# A minibinder for a tetratricopeptide repeat protein

A tyrosine sits among leucines, isoleucines and charged side chains on the helical surface of the target, a tetratricopeptide repeat-containing protein from unclassified Atribacterota. The binder is a 64-residue minibinder that meets this surface with its second and third helices.

Target sequence, possibly one domain of the protein: MGTLYNELGKHDEALKCQEEALEISKKFKDEQAMANGLTNIGIIYTDSGKPEEALKLFQEALEINKKNKYQEGIANVFNNIGLAHSKLRETDQALNYYEKALKINKKIGYKEGVATNLGNIGLIYITLGKSEEALKYYQEALEVFIHMNAEPRIEILLKLIKIIEEEKKEK

Starting binder: DLIEKLEEVLKSGDASPRDLIIIAAAVLADWQQRFGGADPKIKEKYDKRFNELADRVLRAIEKR

Predicted structure:
Amino acid sequence: MGTLYNELGKHDEALKCQEEALEISKKFKDEQAMANGLTNIGIIYTDSGKPEEALKLFQEALEINKKNKYQEGIANVFNNIGLAHSKLRETDQALNYYEKALKINKKIGYKEGVATNLGNIGLIYITLGKSEEALKYYQEALEVFIHMNAEPRIEILLKLIKIIEEEKKEK
Amino acid sequence: DLIEKLEEVLKSGDASPRDLIIIAAAVLADWQQRFGGADPKIKEKYDKRFNELADRVLRAIEKR
């Protein structure tokens, strides 16, 4: 019970800090900081069970990032839109936005973003019971982590792949 | 906290192997989402904790 209250309190404090940062960025007309601030607030709303409110903020951040042609920002917002749709159990929408983010992140060579998008897609498929589809995305994520020399995440992902493969073979 | 949720599920012993797989995948996705681009010191600290939890999930599944 105390841990739950601490999480809720941390969300409120984080929200207040991010709202203040957003107001400062608006005052100085720093559009990149504004888009980042809207995205951060949207993430807090998604985490605190308010995904519909988060989508409104993400749409505003998306418009700013598109205006400024900030590709990494666009991909990040698409991924967070996907997360919000996932919270709403809107699986097709979530996959669509994750794929949009993945395409951009591959194009710009942002490997951390690619790994994030692949992991999120893999999670949707494993949740749906589509282990073969999930393995495809996790295998690709493994290749990305290897190129990044992200050894702890390589180890974790290998273990996850092995477990999924063993579960699949028992059927 | 996802870490606390996972420890509660492991301690209870009631989760199916499939539920444990979904939880492990969710924790990995959340970890990569939140900390994949973080400062190396932060990543190192949380990667170690995350590996320990992943090992516990694997062992729990193997015992089933």

All structures and binding effects here are inferred by computation, not observed in experiments. Each trial modifies the best design so far and is compared with it.

## Polar edges and the end of helix 2

The binder's N51, in helix 3, rests against the target's P152 and I156. Does predicted binding drop with N51E? No, it holds about steady. The glutamate only grazes P152, suggesting that the asparagine's packing matters little at this stage. N51 stays.

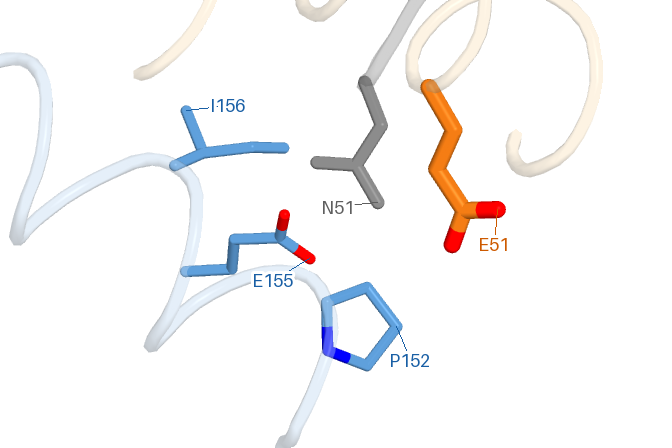
N51E beside the target's P152, E155 and I156, with the old side chain gray, the new one orange and target residues blue. Each close-up shows one of several predicted models, with close polar atoms joined by dashes; the description keeps to bonds found in a majority of the models.

In helix 2, the binder's Q33 hydrogen-bonds to the target's N79, N80 and N120 and touches L83 and T116. What is Q33N likely to do to binding? Likely enhance it. The asparagine keeps the bonds to N79 and N120 and the contact with L83. A shorter, less flexible amide may fit this polar cluster at less cost. Q33N is carried forward.

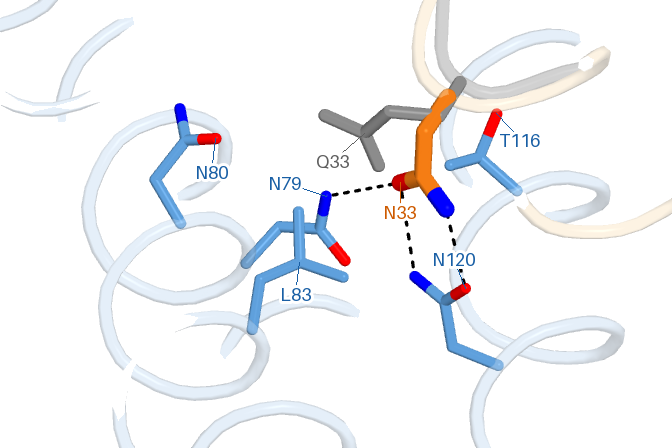
Q33N with the target's N79, N80, L83, T116 and N120.

Next door, the binder's Q32 hydrogen-bonds to the target's E112, T116 and R153 and lies against F145. How does Q32T affect affinity? Predicted affinity decreases. Threonine retains only packing against T116, probably because it is too short to reach the other partners. Q32 stays.

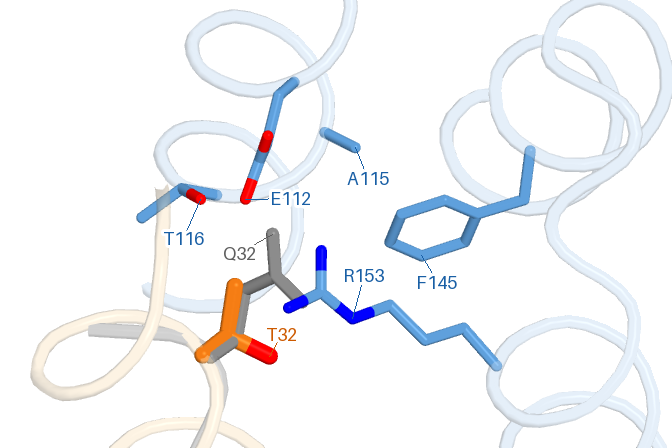
Q32T with the target's E112, T116, F145 and R153.

The binder's G37, at the end of helix 2, just brushes the target's E112. How does the G37A variant compare with the best design so far? The two match closely in predicted affinity. Alanine skims the target's Y110, and the binder's R34 gains a salt bridge to the target's E7. The position seems too peripheral for a methyl group to matter, and glycine remains.

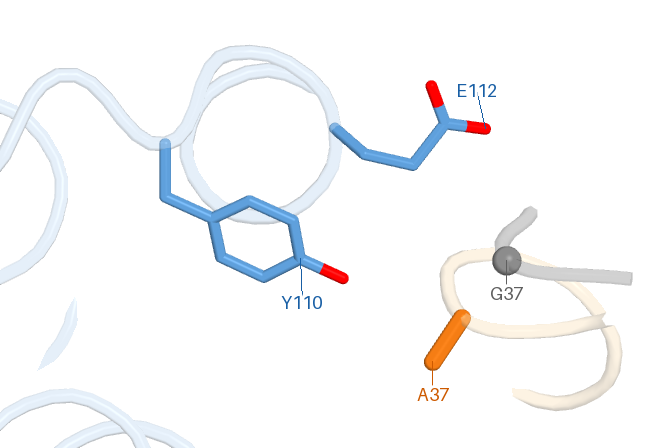
G37A near the target's Y110 and E112.

The binder's F35, also in helix 2, has no lasting contact with the target. What's the verdict on F35Y? Favourable: predicted binding improves. The tyrosine lies against the target's R153, while the binder's I22 and L28 gain contacts with the target's I126 and L160, respectively. An aromatic ring with a polar tip plausibly suits an arginine neighbour. F35Y joins Q33N.

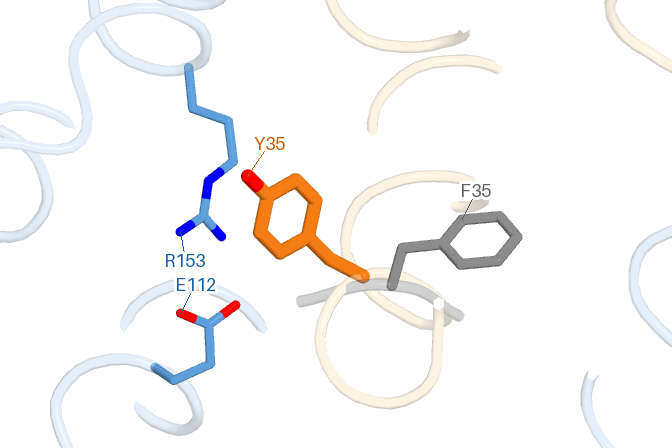
F35Y with the target's E112 and R153.

## Helix 3 and the supporting scaffold

In this updated design, the binder's N51 hydrogen-bonds to the target's K159 and the backbone of P152, and touches I156. How does the N51D variant bind? More weakly, the model predicts. Aspartate makes only glancing contact with P152. It lacks the amide NH₂ that can donate a hydrogen bond to a backbone carbonyl, a likely reason for the loss. N51 stays.

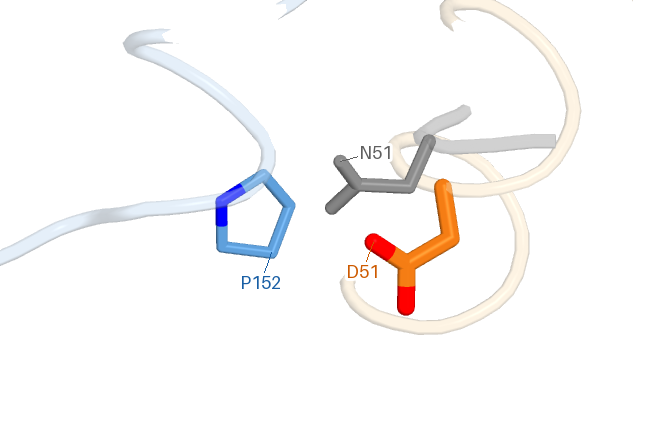
N51D near the target's P152, with the old binder laid onto the new pose.

The binder's L2 lies in helix 1, without a steady target contact. Does predicted binding drop with L2P? Yes, sharply. Proline makes no contact either, but the binder's L28 and Y35 lose their hold on the target's L160 and R153. Proline may disturb the helix or its packing within the binder, an indirect effect. L2 is retained.

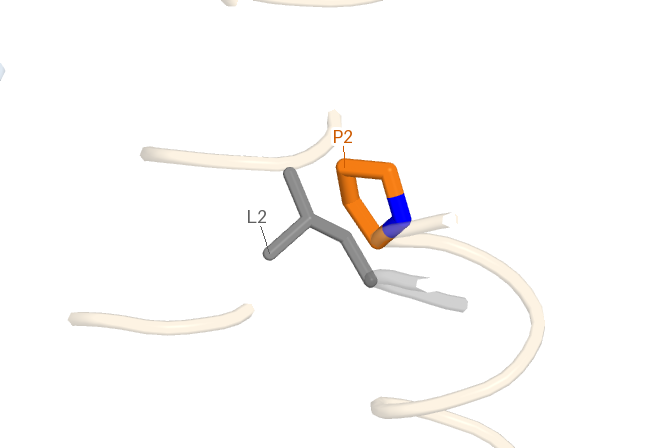
L2P, with no target residue close enough to be drawn.

The binder's R34 forms a salt bridge with the target's D47, while the binder's N51 bonds to the target's P152 and K159. What are R34A and N51E together likely to do to binding? Likely diminish it greatly. Neither new residue holds a contact, and the binder shifts on the target. The blame cannot be divided, since N51E was neutral only in an earlier design where N51 lacked these bonds. Both are discarded.

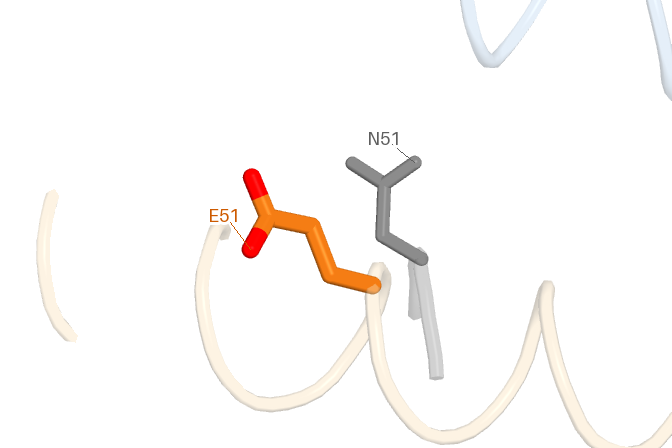
N51E from the paired substitution, with the old binder laid onto the new pose and no target residue close enough to be drawn.

## The central contacts of helix 2

The binder's Q32 still bonds to the target's E112, T116 and R153. How does Q32S affect affinity? Predicted affinity decreases steeply. Serine, like threonine, touches only T116, and the binder's L28 and Y35 also lose contacts. Both trials suggest that a short hydroxyl side chain cannot replace glutamine's reach. Q32 stays.

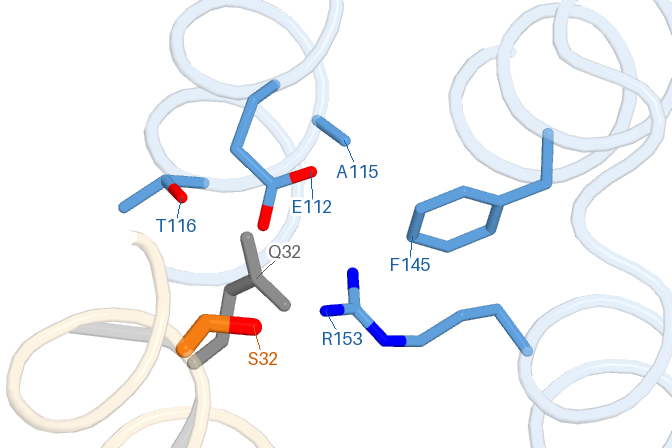
Q32S with the target's E112, T116, F145 and R153.

The binder's Y35 leans on the target's R153. How does the Y35D variant compare with the best design so far? Its predicted affinity falls far short. Despite its opposite charge, aspartate forms no stable contact with the arginine, and several contacts along helix 2 disappear. The ring's size and surface appear more useful than a charge, so tyrosine remains.

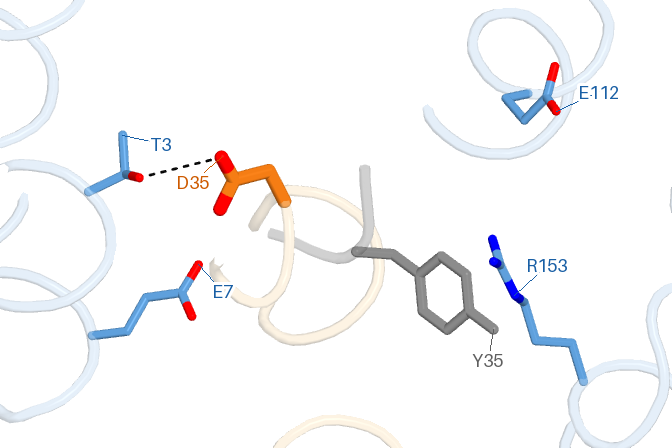
Y35D with the target's T3, E7, E112 and R153.

The binder's small A25, in helix 2, sits against the target's L160. What's the verdict on A25R? Strongly unfavourable, with much weaker predicted binding. The model cannot place this variant with confidence, so its contacts are unknown. A long, charged side chain probably finds no room in this tight, hydrophobic spot. A25 stays.

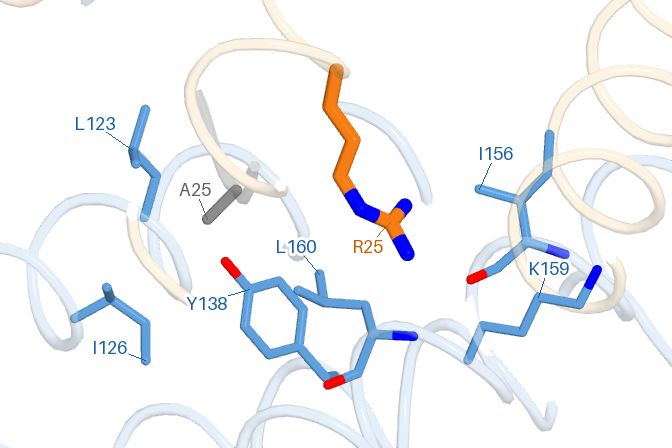
A25R laid onto the earlier design's pose, among the target's L123, I126, Y138, I156, K159 and L160.

## Along helix 3

The binder's own D47 touches the target's P152. How does the D47S variant bind? More weakly, by prediction. Serine keeps that contact, so local packing does not explain the result. The binder's K43 now lies near the target's R153, and removing an acid may leave these positive charges less well balanced. Aspartate is kept.

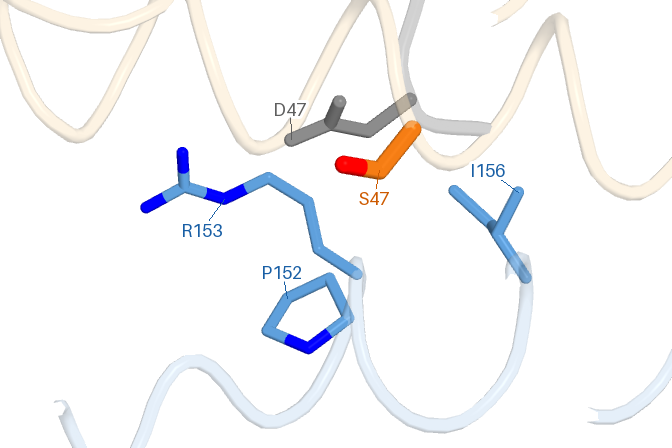
D47S with the target's P152, R153 and I156.

The binder's D55 lies against the target's K159 and forms a salt bridge with it. Does predicted binding drop with D55Q? Yes, it drops. Neutral glutamine loses the lysine and only brushes the target's E155, suggesting that the charge pair helps hold helix 3. D55 stays.

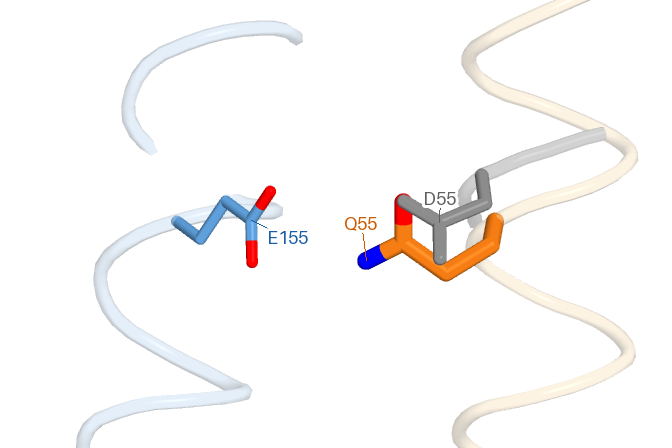
D55Q near the target's E155, with the old binder laid onto the new pose.

Near the end of helix 3, the binder's E62 sits close to the target's like-charged E166. What is E62D likely to do to binding? Likely nothing. Aspartate lies near both E166 and E170, so shortening the side chain presumably leaves the repulsion unresolved. E62 remains.

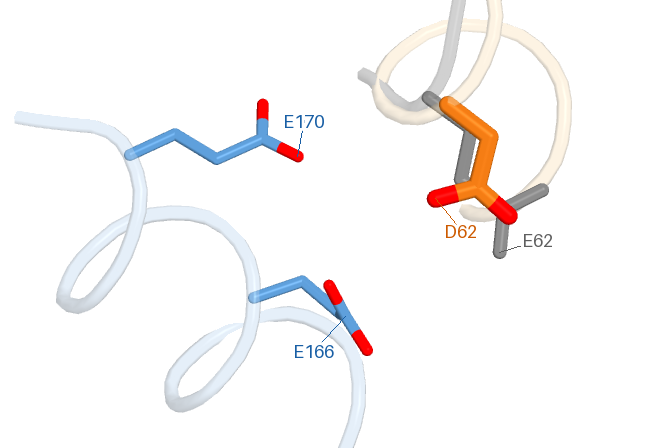
E62D with the target's E166 and E170.

The binder's A54 rests on the target's K159. How does A54G affect affinity? No discernible effect is predicted. Glycine has only faint contact with the target's K159 and I163, so the methyl group seems to contribute little. Alanine remains.

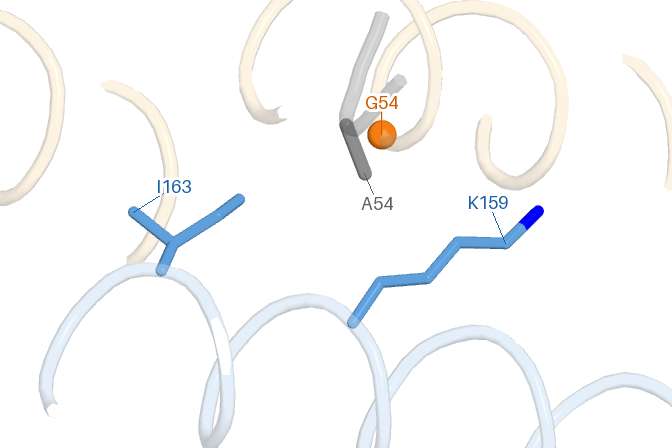
A54G with the target's K159 and I163.

## The hydrophobic groove and the rim

The binder's L28, in helix 2, contacts the target's I156 and L160. How does the L28Y variant compare with the best design so far? It comes out ahead in predicted affinity. Tyrosine keeps both contacts and also reaches the target's Y138 and L157. The larger ring probably fills hydrophobic space that leucine leaves empty. L28Y is carried forward.

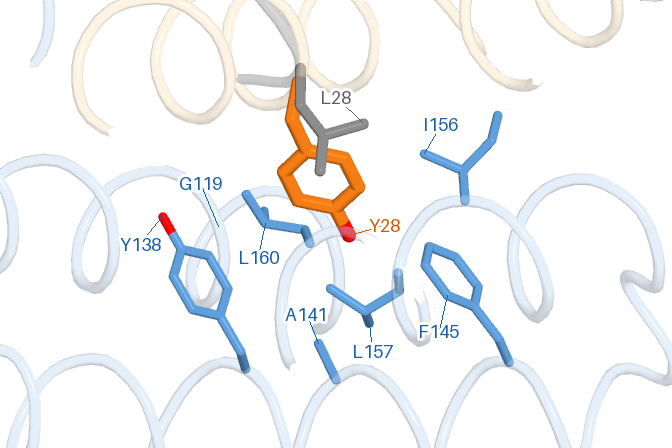
L28Y among the target's Y138, F145, I156, L157 and L160.

At the start of helix 2, the binder's P17 grazes the target's E167 and E170. What's the verdict on P17R? Neutral: predicted binding is essentially unchanged. Arginine forms salt bridges with the target's E166 and E170, but the binder's N51 loses some hydrogen bonding. Those losses may offset the gains, or exposed salt bridges may be worth little here. Proline stays.

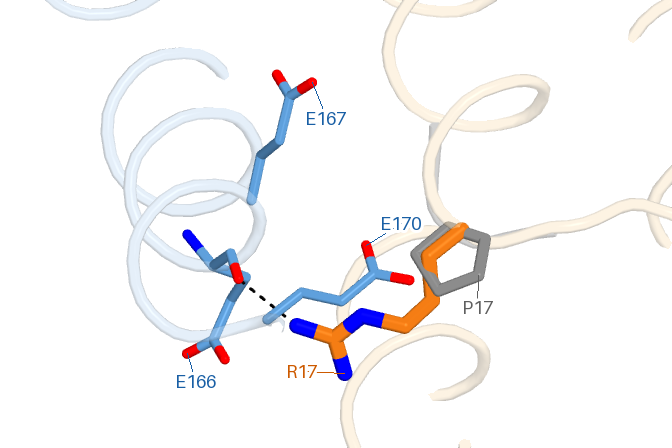
P17R with the target's E166, E167 and E170.

The binder's S16, in a loop, has no steady target contact, whereas its N51 now bonds to the target's P152, E155 and K159. How does a variant with S16D and N51E bind? More weakly, according to the prediction. D16 gains no contact, and E51 merely lies against K159. Losing the asparagine's hydrogen bonds is a plausible cause, but S16D is never tested alone. Neither is kept.

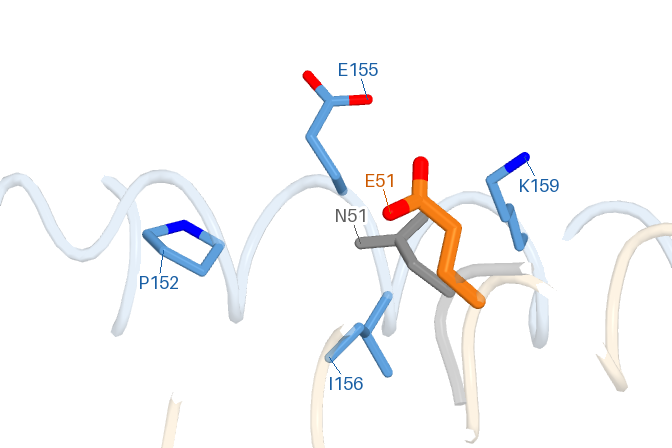
N51E from the paired substitution, with the target's P152, E155, I156 and K159.

The binder's Y28 touches the target's Y138, I156, L157 and L160, while its G37 has no regular partner. Does predicted binding drop with Y28F and G37R together? No, it climbs. Phenylalanine keeps those contacts and adds the target's G119 and F145, while R37 makes no steady contact. Removing a hydroxyl may suit the hydrophobic groove, but neither substitution is isolated, so the credit belongs to the pair. Both are kept.

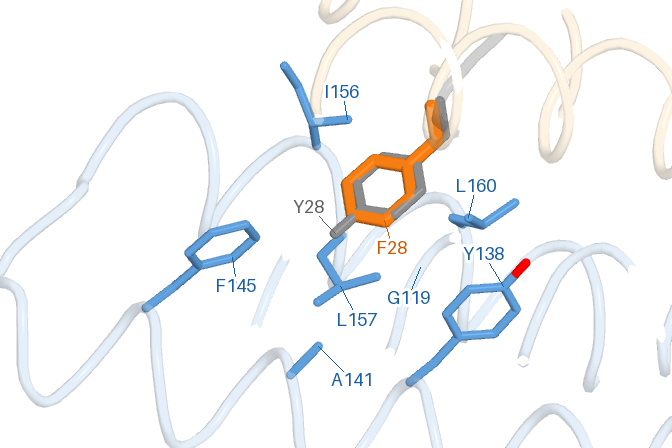
Y28F from the paired substitution, among the target's G119, Y138, F145, I156, L157 and L160.

## What this target wants from a binder

The best design overall carries L28F, Q33N, F35Y and G37R relative to the start. It is predicted to bind far better, with a confidently modelled interface.

Final binder: DLIEKLEEVLKSGDASPRDLIIIAAAVFADWQNRYGRADPKIKEKYDKRFNELADRVLRAIEKR

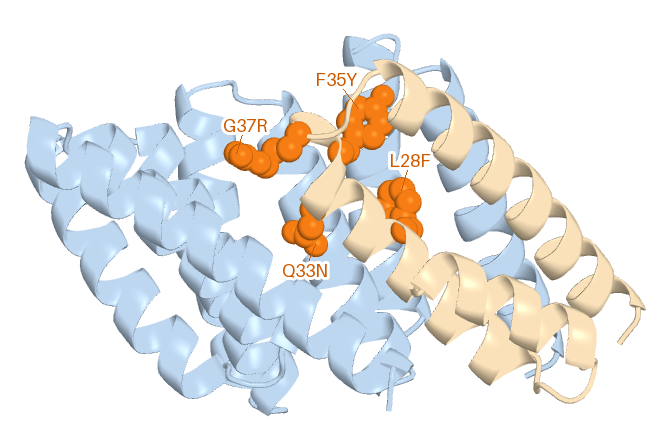
The final complex, with the target pale blue, the binder pale orange and side chains that differ from the start as orange spheres.

On binder helix 2, the predictions favour an aromatic ring at position 28, in the groove lined by the target's Y138, F145, I156, L157 and L160, and a small residue at 25. They favour a long amide at 32 to reach the target's T116 and R153, a shorter amide at 33 for N79 and N120, and tyrosine at 35 against R153.

On helix 3, they favour aspartate at 47, asparagine at 51 for the target's P152 backbone and K159, and an acid at 55 to pair with K159. The binder's I21, I22, F50, L58 and I61 supply further hydrophobic contact, though no trial varies them. The rim seems more tolerant, with little effect from G37A, P17R or E62D.

The predictions argue against arginine at 25, short hydroxyl side chains at 32, aspartate at 35, an acid at 51 once the asparagine's hydrogen bonds are in place, removing the charge at 47 or 55, and proline at position 2, even though it makes no steady contact with the target.